# Shaping a nanobody against a bacterial response regulator

The target is a two-component response regulator from Enterobacteriaceae, possibly just one domain of the protein. The site centres on an exposed strand flanked by two helices.

Target sequence: MTAPLTLLIVEDETPLAEMHAEYIRHIPGFSHILLAGNLAQARMMIERFKPGLILLDNYLPDGRGINLLHELVQAHYPGDVVFTTAGQRYGNGV

Starting nanobody: QVQLQESGGGLVQAGGSLKLSCTASGLISSIDLMGWFRQIARKKREFVASIYALDGFTNYLDSVKGRFIISRDDAKNTLYLQMNSLKPEDTAVYYCAAAKYARLTLTPSTVHYWGQGTQVTVSS

The two are predicted to dock like this:
């Protein structure tokens, strides 16, 4: 995996999204952190900024994150996607 | 901690131009989205323009598009708003705004740092 320069976090709860962003800001290799609060915003930001890593919540105001994952897989998107779930992934670290 | 300081406000006749400046200091490398808001008395702060640090892409309020130009001078850590063809309805306190993280839109709730504001008054 190449060192990604840009991260997208897809999370509708702003305090949680910013908590993820602050944690990751301290990891070397990320130059920019993008936040999207719903799938529509996420799709536009992916098209615009081509993030190398996407942290994706499954339950968003406008649908399920799994549908976005399926779209990216079908399009052969070169970036990585990691699903997030409340409490489970954060309790085990990233 | 980021400090934002606006300057360049004032009184100008309708049809005139004004250029606002916003100088940033402190942890400015942590800022991914900057912009301008304005506030007419007793109303909510209204988005005017934004610019992304990553690629310089700009967004504008529809009513100012074509008249206002947002830009940056990275060497001076300064954000600008060139305001042309000013109208009385552009009268407001203008605020510089910065966000630590880039979103599709810049909104007051996602702004992390505000300037103190500079008054722009456009007379008929």
């Amino acid at each position: 995996m190449t060192a990604p320069l840009t991260l997208l976090i897809v999370e509708d709860e702003t305090p949680l999204a910013e908590m993820h962003a602050e944690y990751i800001r301290h990891i070397p290799g990320f130059s920019h952190i993008l936040l999207a609060g719903n799938l529509a915003q996420a799709r536009m930001m992916i098209e615009r900024f081509k993030p190398g890593l996407i942290l994706l919540d499954n339950y968003l105001p406008d649908g399920r994150g799994i549908n976005l994952l399926h779209e990216l897989v079908q399009a052969h998107y070169p970036g990585d996607v990691v699903f997030t779930t409340a409490g489970q992934r954060y309790g085990n670290g990233v | 901690q980021v400090q934002l300081q606006e300057s360049g406000g004032g009184l100008v006749q309708a049809g005139g131009s004004l250029k606002l400046s916003c100088t940033a200091s402190g942890l400015i490398s942590s800022i991914d989205l900057m912009g301008w808001f304005r506030q007419i008395a007793r109303k909510k702060r209204e988005f005017v323009a934004s610019i992304y640090a990553l690629d310089g892409f700009t967004n504008y309020l529809d009513s100012v598009k074509g008249r206002f130009i947002i830009s940056r001078d990275d060497a001076k850590n300064t954000l600008y708003l060139q305001m042309n063809s000013l109208k009385p309805e552009d009268t407001a306190v203008y605020y510089c705004a910065a966000a630590k993280y880039a979103r599709l839109t810049l909104t007051p709730s996602t702004v992390h740092y505000w300037g103190q504001g500079t008054q722009v008054t456009v007379s008929s």

Every structure and binding effect here comes from computer modelling, not experiment. Residues are numbered sequentially along each chain, without an antibody numbering scheme. Each round mutates the nanobody and compares it with the parent, the best design so far.

## CDR1 and CDR2

Round 1. What do S30Y and D55Q do? Ser30 in CDR1 only grazes target Arg25, while Asp55 in CDR2 forms a salt bridge with target Arg48 and rests on Phe49.

Result: The variant is predicted to bind better and becomes the parent. Tyr30 lies against target Arg25, and the binder's Phe57 gains contact with target Phe49. This added packing may outweigh the lost salt bridge, since Gln55 hardly reaches either former partner.

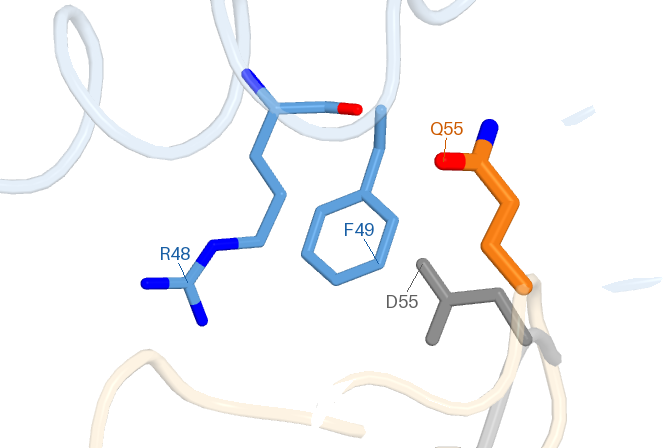
D55Q beside target Arg48 and Phe49, with the old side chain gray, the new one orange and target residues blue. Here and below, any dashes link polar atoms that lie close in one sampled model; only those that persist from model to model count as bonds in the text.

Round 2. How does CDR2 respond to Y52D, L54K and F57Y? All three original residues touch target Phe49; Leu54 also meets target Thr6 and His32, and Phe57 meets Arg48.

Result: The set is predicted to be harmful. Asp52 hydrogen-bonds to target His32, while the binder's Asp32 stops doing so. Lys54 and Tyr57 bond to the target backbone at Ser31 and Arg48, respectively. However, positions 52 and 54 leave Phe49, and the polar gains probably cannot replace that hydrophobic cover.

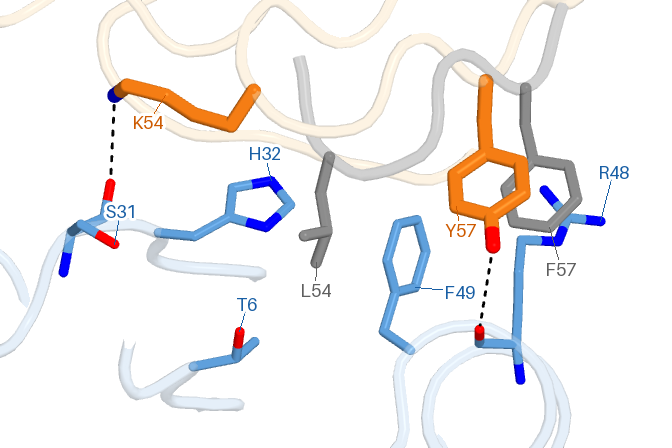
L54K and F57Y with target Thr6, Ser31, His32, Arg48 and Phe49.

## The central strand and its surroundings

Round 3. What follows from D32N, R103K and L104R? Asp32 hydrogen-bonds to target His32 and the Ile33 backbone. In CDR3, Arg103 bonds to target Thr14 and leans on Leu35, while Leu104 sits against target Gln41, Met44 and Met45.

Result: This is a far poorer predicted binder, with no reliable placement on the target. Putting a charge against two methionines could be costly, but any of the mutations may contribute.

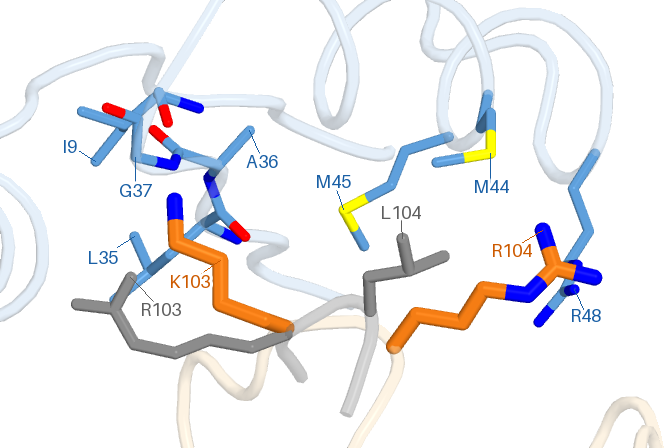
R103K and L104R laid onto the parent's pose, near target Leu35, Met44, Met45 and Arg48.

Round 4. What about F57D with Y101I? Phe57 covers target Arg48 and Phe49. Tyr101 in CDR3 spans target Glu18, Ala21, Glu22, Arg25, Ile33 and Leu35, and hydrogen-bonds to Glu22.

Result: Binding is predicted to be worse, although Asp57 forms a salt bridge with target Arg48 and the binder's Thr58 and Asn59 also bond to it. Ile101 reaches only target Glu18, Ala21 and Leu35, and the binder's His112 loses its bond to Glu18. Isoleucine may be too small for this broad patch.

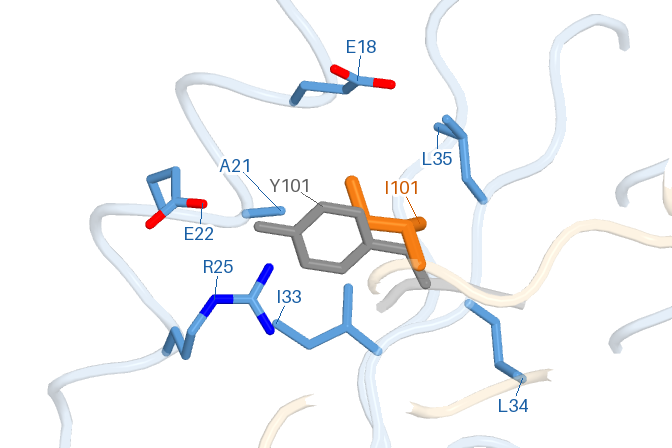
Y101I among target Glu18, Ala21, Glu22, Arg25, Ile33, Leu34 and Leu35.

Round 5. Does L54M change anything? Leu54 nestles against target Thr6, His32 and Phe49.

Result: The mutation is predicted to be harmless but brings no clear gain, so the parent stays. Met54 keeps the same partners, as suits a hydrophobic side chain of similar size.

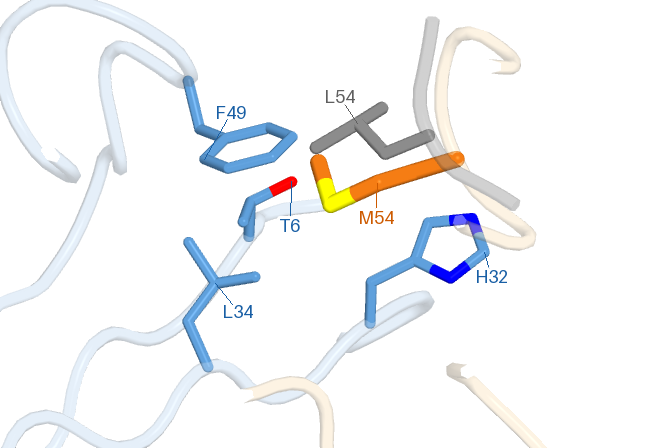
L54M with target Thr6, His32, Leu34 and Phe49.

Round 6. How do K100W, A102I and R103S affect CDR3? Lys100 forms a salt bridge with target Glu22, and its backbone bonds to Arg25. Ala102 pairs backbone to backbone with target Ile33 and Leu35, while Arg103 contacts target Thr14 and Leu35.

Result: The variant is predicted to bind far worse, and its position is too uncertain to assign contacts. Extra bulk might disrupt the backbone pairing, though removing two positive charges could also matter.

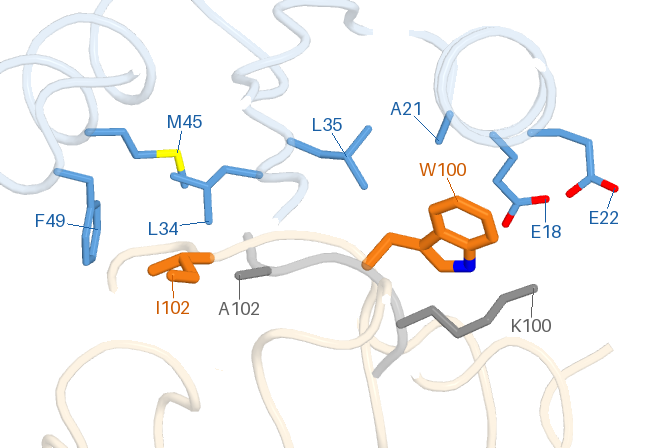
A102I and K100W near target Glu18, Ala21, Glu22, Leu34, Leu35, Met45 and Phe49.

Round 7. What happens with D32S and Y101F? Asp32 bonds to target His32 and Ile33, and Tyr101 fills its broad patch with a hydrogen bond to target Glu22.

Result: The pair is predicted to be harmful. Phe101 keeps the packing but lacks the hydroxyl for that bond. Ser32 merely brushes target Ile33, and the binder's Lys100 loses its backbone bond to target Arg25. Losing these hydrogen bonds is a plausible cause.

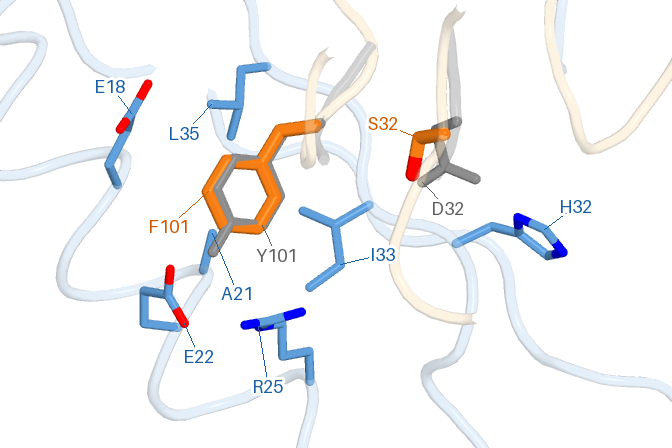
Y101F and D32S with target Glu18, Ala21, Glu22, Arg25, His32, Ile33 and Leu35.

Round 8. And if Y101F comes with L33E and T110D? Tyr101 has the contacts just described, while Leu33 in CDR1 and Thr110 in CDR3 make no lasting contact with the target.

Result: This combination is a better predicted binder and becomes the parent. Phe101 again preserves the packing without the hydrogen bond, and neither new acidic residue engages the target steadily, so contacts do not explain the gain. The hydroxyl appears dispensable, which points toward D32S as the problem in round 7.

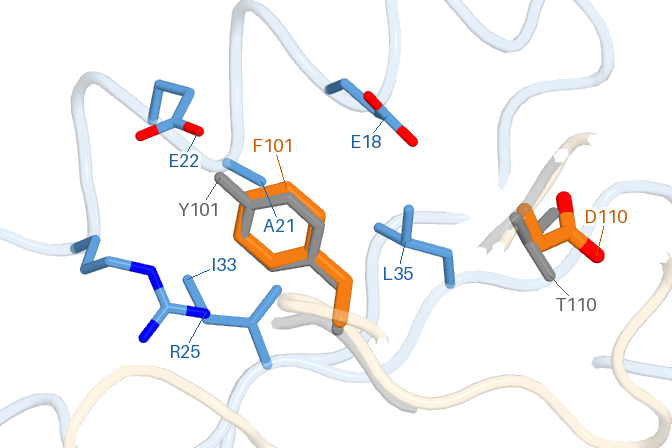
Y101F and T110D, with target Glu18, Ala21, Glu22, Arg25, Ile33 and Leu35.

Round 9. What is the effect of R103L alone? Arg103 lies on target Leu35 and hydrogen-bonds to Thr14.

Result: It is predicted to bind worse. Leu103 still touches target Leu35 but cannot bond to Thr14, suggesting that arginine's polar tip matters as well as its hydrocarbon stem.

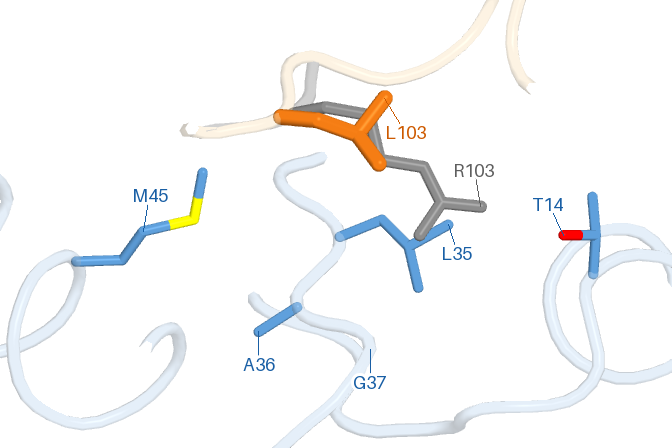
R103L near target Thr14, Leu35, Ala36, Gly37 and Met45.

## Around target His32 and Arg25

Round 10. How does L54R fare? Leu54 touches target Thr6, His32 and Phe49.

Result: The mutation is predicted to be harmful. Arg54 leaves all three for target Ser31, and the binder's Asp32 loses its bonds to target His32 and Ile33. A long, charged side chain seems to suit this spot poorly and to unsettle nearby contacts.

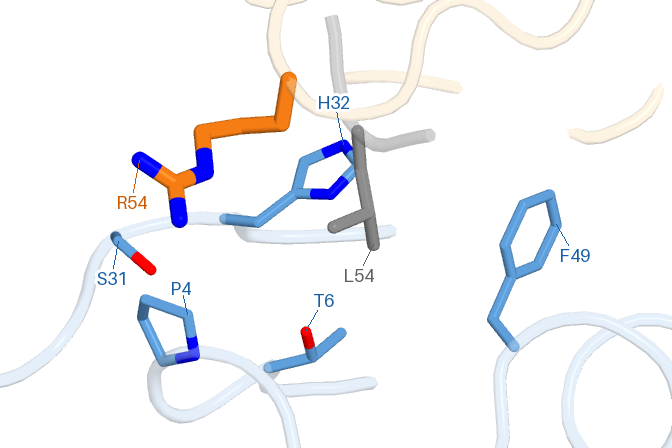
L54R with target Pro4, Thr6, Ser31, His32 and Phe49.

Round 11. What comes of Y30D and A53S? Tyr30 rests on target Arg25 and bonds to it through the backbone, while Ala53 in CDR2 skims target His32.

Result: Predicted binding is about the same, and the parent is kept. Asp30 retains both interactions and adds a salt bridge to target Arg25, while Ser53 remains peripheral. Charge pairing may simply substitute for the ring's contribution.

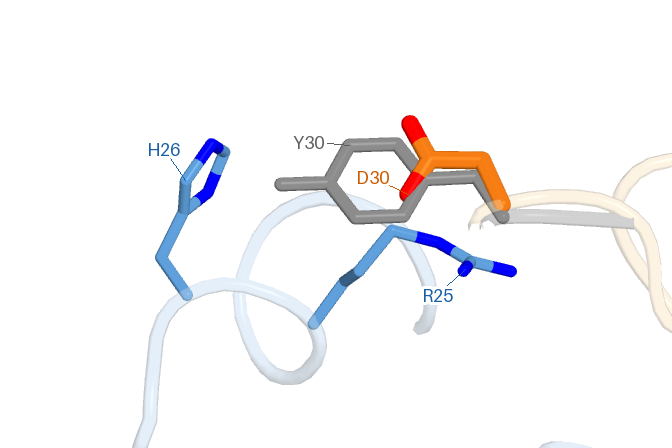
Y30D beside target Arg25 and His26.

Round 12. What does D32H do? In this parent, Asp32 forms a salt bridge with target Arg25 besides bonding to target His32 and the Ile33 backbone.

Result: The variant is a poorer predicted binder. The new histidine bonds to the target backbone at Ser31 and Ile33, but loses the salt bridge and the bond to target His32. The binder's Lys100 also loses its bond to target Arg25. A compact carboxylate probably fits this network best.

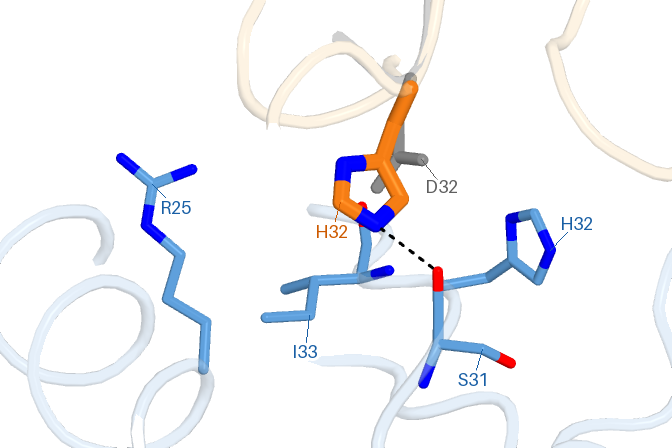
D32H with target Arg25, Ser31, His32 and Ile33.

## The flanking helices and the strand between

Round 13. How do L104F and H112K play out? Leu104 contacts target Gln41, Met44 and Met45, and His112 in CDR3 hydrogen-bonds to target Glu18.

Result: Together they are predicted to bind worse. Phe104 keeps the same partners and CDR2 gains packing on target Leu34 and Phe49, but Lys112 finds no steady partner. The lost Glu18 bond may be responsible, though the bulkier ring could contribute.

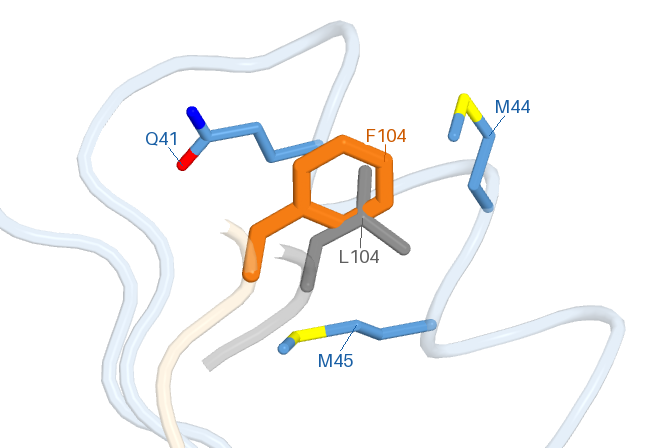
L104F against target Gln41, Met44 and Met45.

Round 14. What about D32G, L54G and H112T? Asp32 engages target Arg25, His32 and Ile33; Leu54 touches target Thr6, His32 and Phe49; and His112 bonds to target Glu18.

Result: The trio is predicted to be harmful. Gly32 and Thr112 lose steady contact, and Gly54 offers only a backbone bond to target His32. The binder's Tyr30 and Lys100 both lose their bonds to target Arg25. The smaller residues probably leave too much unsupported.

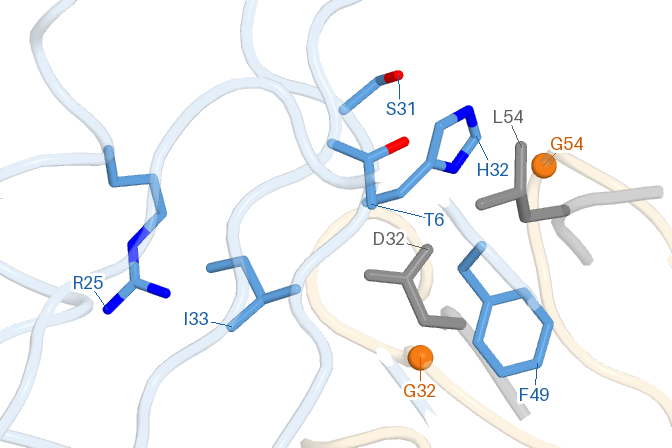
D32G and L54G with target Thr6, Arg25, Ser31, His32, Ile33 and Phe49.

Round 15. What follows from F101S and R103S? Phe101 stretches from the target's Glu18–Arg25 helix to Ile33 and Leu35, while Arg103 contacts target Thr14 and Leu35.

Result: This variant is predicted to bind far worse. Ser101 retains only the strand contacts, and Ser103 scarcely reaches target Leu35 and Met45. The binder's Lys100 ends up against the like-charged target Arg25, to which Tyr30 no longer bonds. The serines likely hollow out the centre of the interface.

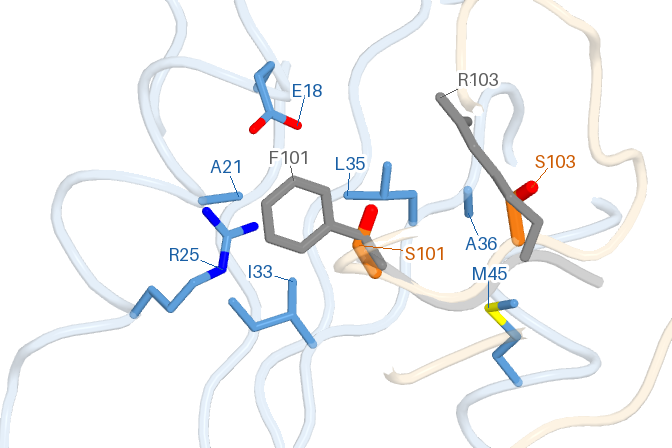
F101S and R103S with target Glu18, Ala21, Arg25, Ile33, Leu35, Ala36 and Met45.

Round 16. What does T105D do? Thr105 in CDR3 has no consistent contact with the target.

Result: The mutation is predicted to be helpful and is kept. Asp105 hydrogen-bonds to target Gln41, whose amide can donate to a carboxylate. The binder's Tyr52 and Leu54 also gain packing on target Leu34, and Gln55 on Phe49, so the new bond may help seat the whole nanobody.

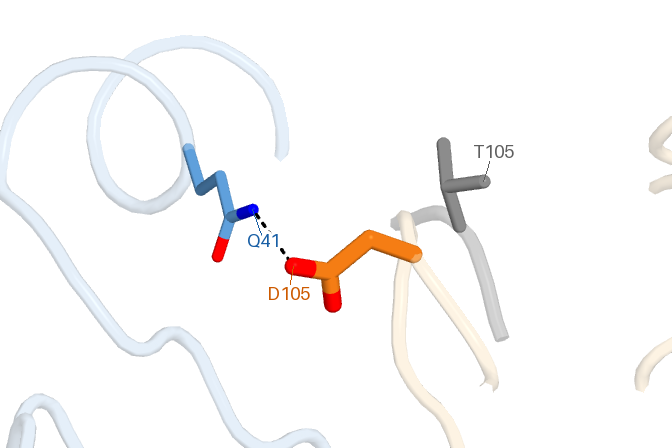
T105D beside target Gln41.

## What this target wants

The best design carries S30Y, L33E, D55Q, Y101F, T105D and T110D. It is predicted to bind far better than the starting nanobody, with a confidently modelled interface.

Final nanobody: QVQLQESGGGLVQAGGSLKLSCTASGLISYIDEMGWFRQIARKKREFVASIYALQGFTNYLDSVKGRFIISRDDAKNTLYLQMNSLKPEDTAVYYCAAAKFARLDLTPSDVHYWGQGTQVTVSS

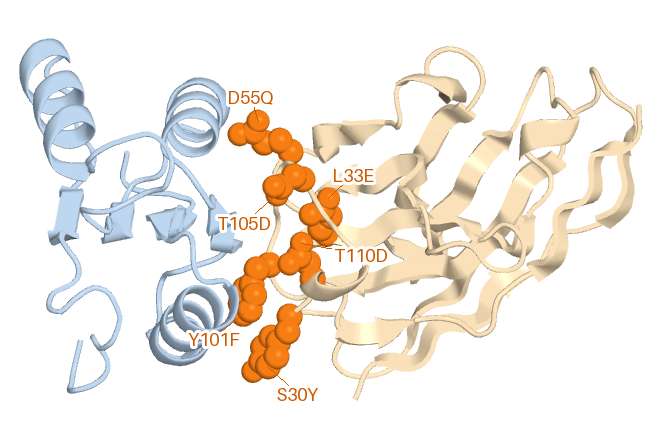
The final complex, with the target pale blue, the binder pale orange and side chains that differ from the start as orange spheres.

The predictions favor a CDR3 that pairs its backbone with target Ile33 and Leu35 through Ala102, with an aromatic ring at 101 spanning helix and strand. Arg103 supplies both packing and a bond to target Thr14, Leu104 covers the target's methionines, and Asp105 reaches target Gln41. Lys100 and His112 meet target Glu22 and Glu18, although neither is tested alone.

In CDR1, the predictions favor aspartate at 32 for target His32 and Ile33, while position 30 accepts tyrosine or aspartate against target Arg25. In CDR2, they favor hydrophobic cover of target Phe49: aromatics at 52 and 57, and leucine or methionine at 54.

They argue against replacing Asp32 or Arg103, shrinking the ring at 101, and placing a positive charge at 54. More tentatively, since these changes come in groups, they disfavor bulk at 102 and charge at 104. Across this site, new polar bonds do not appear to repay lost packing.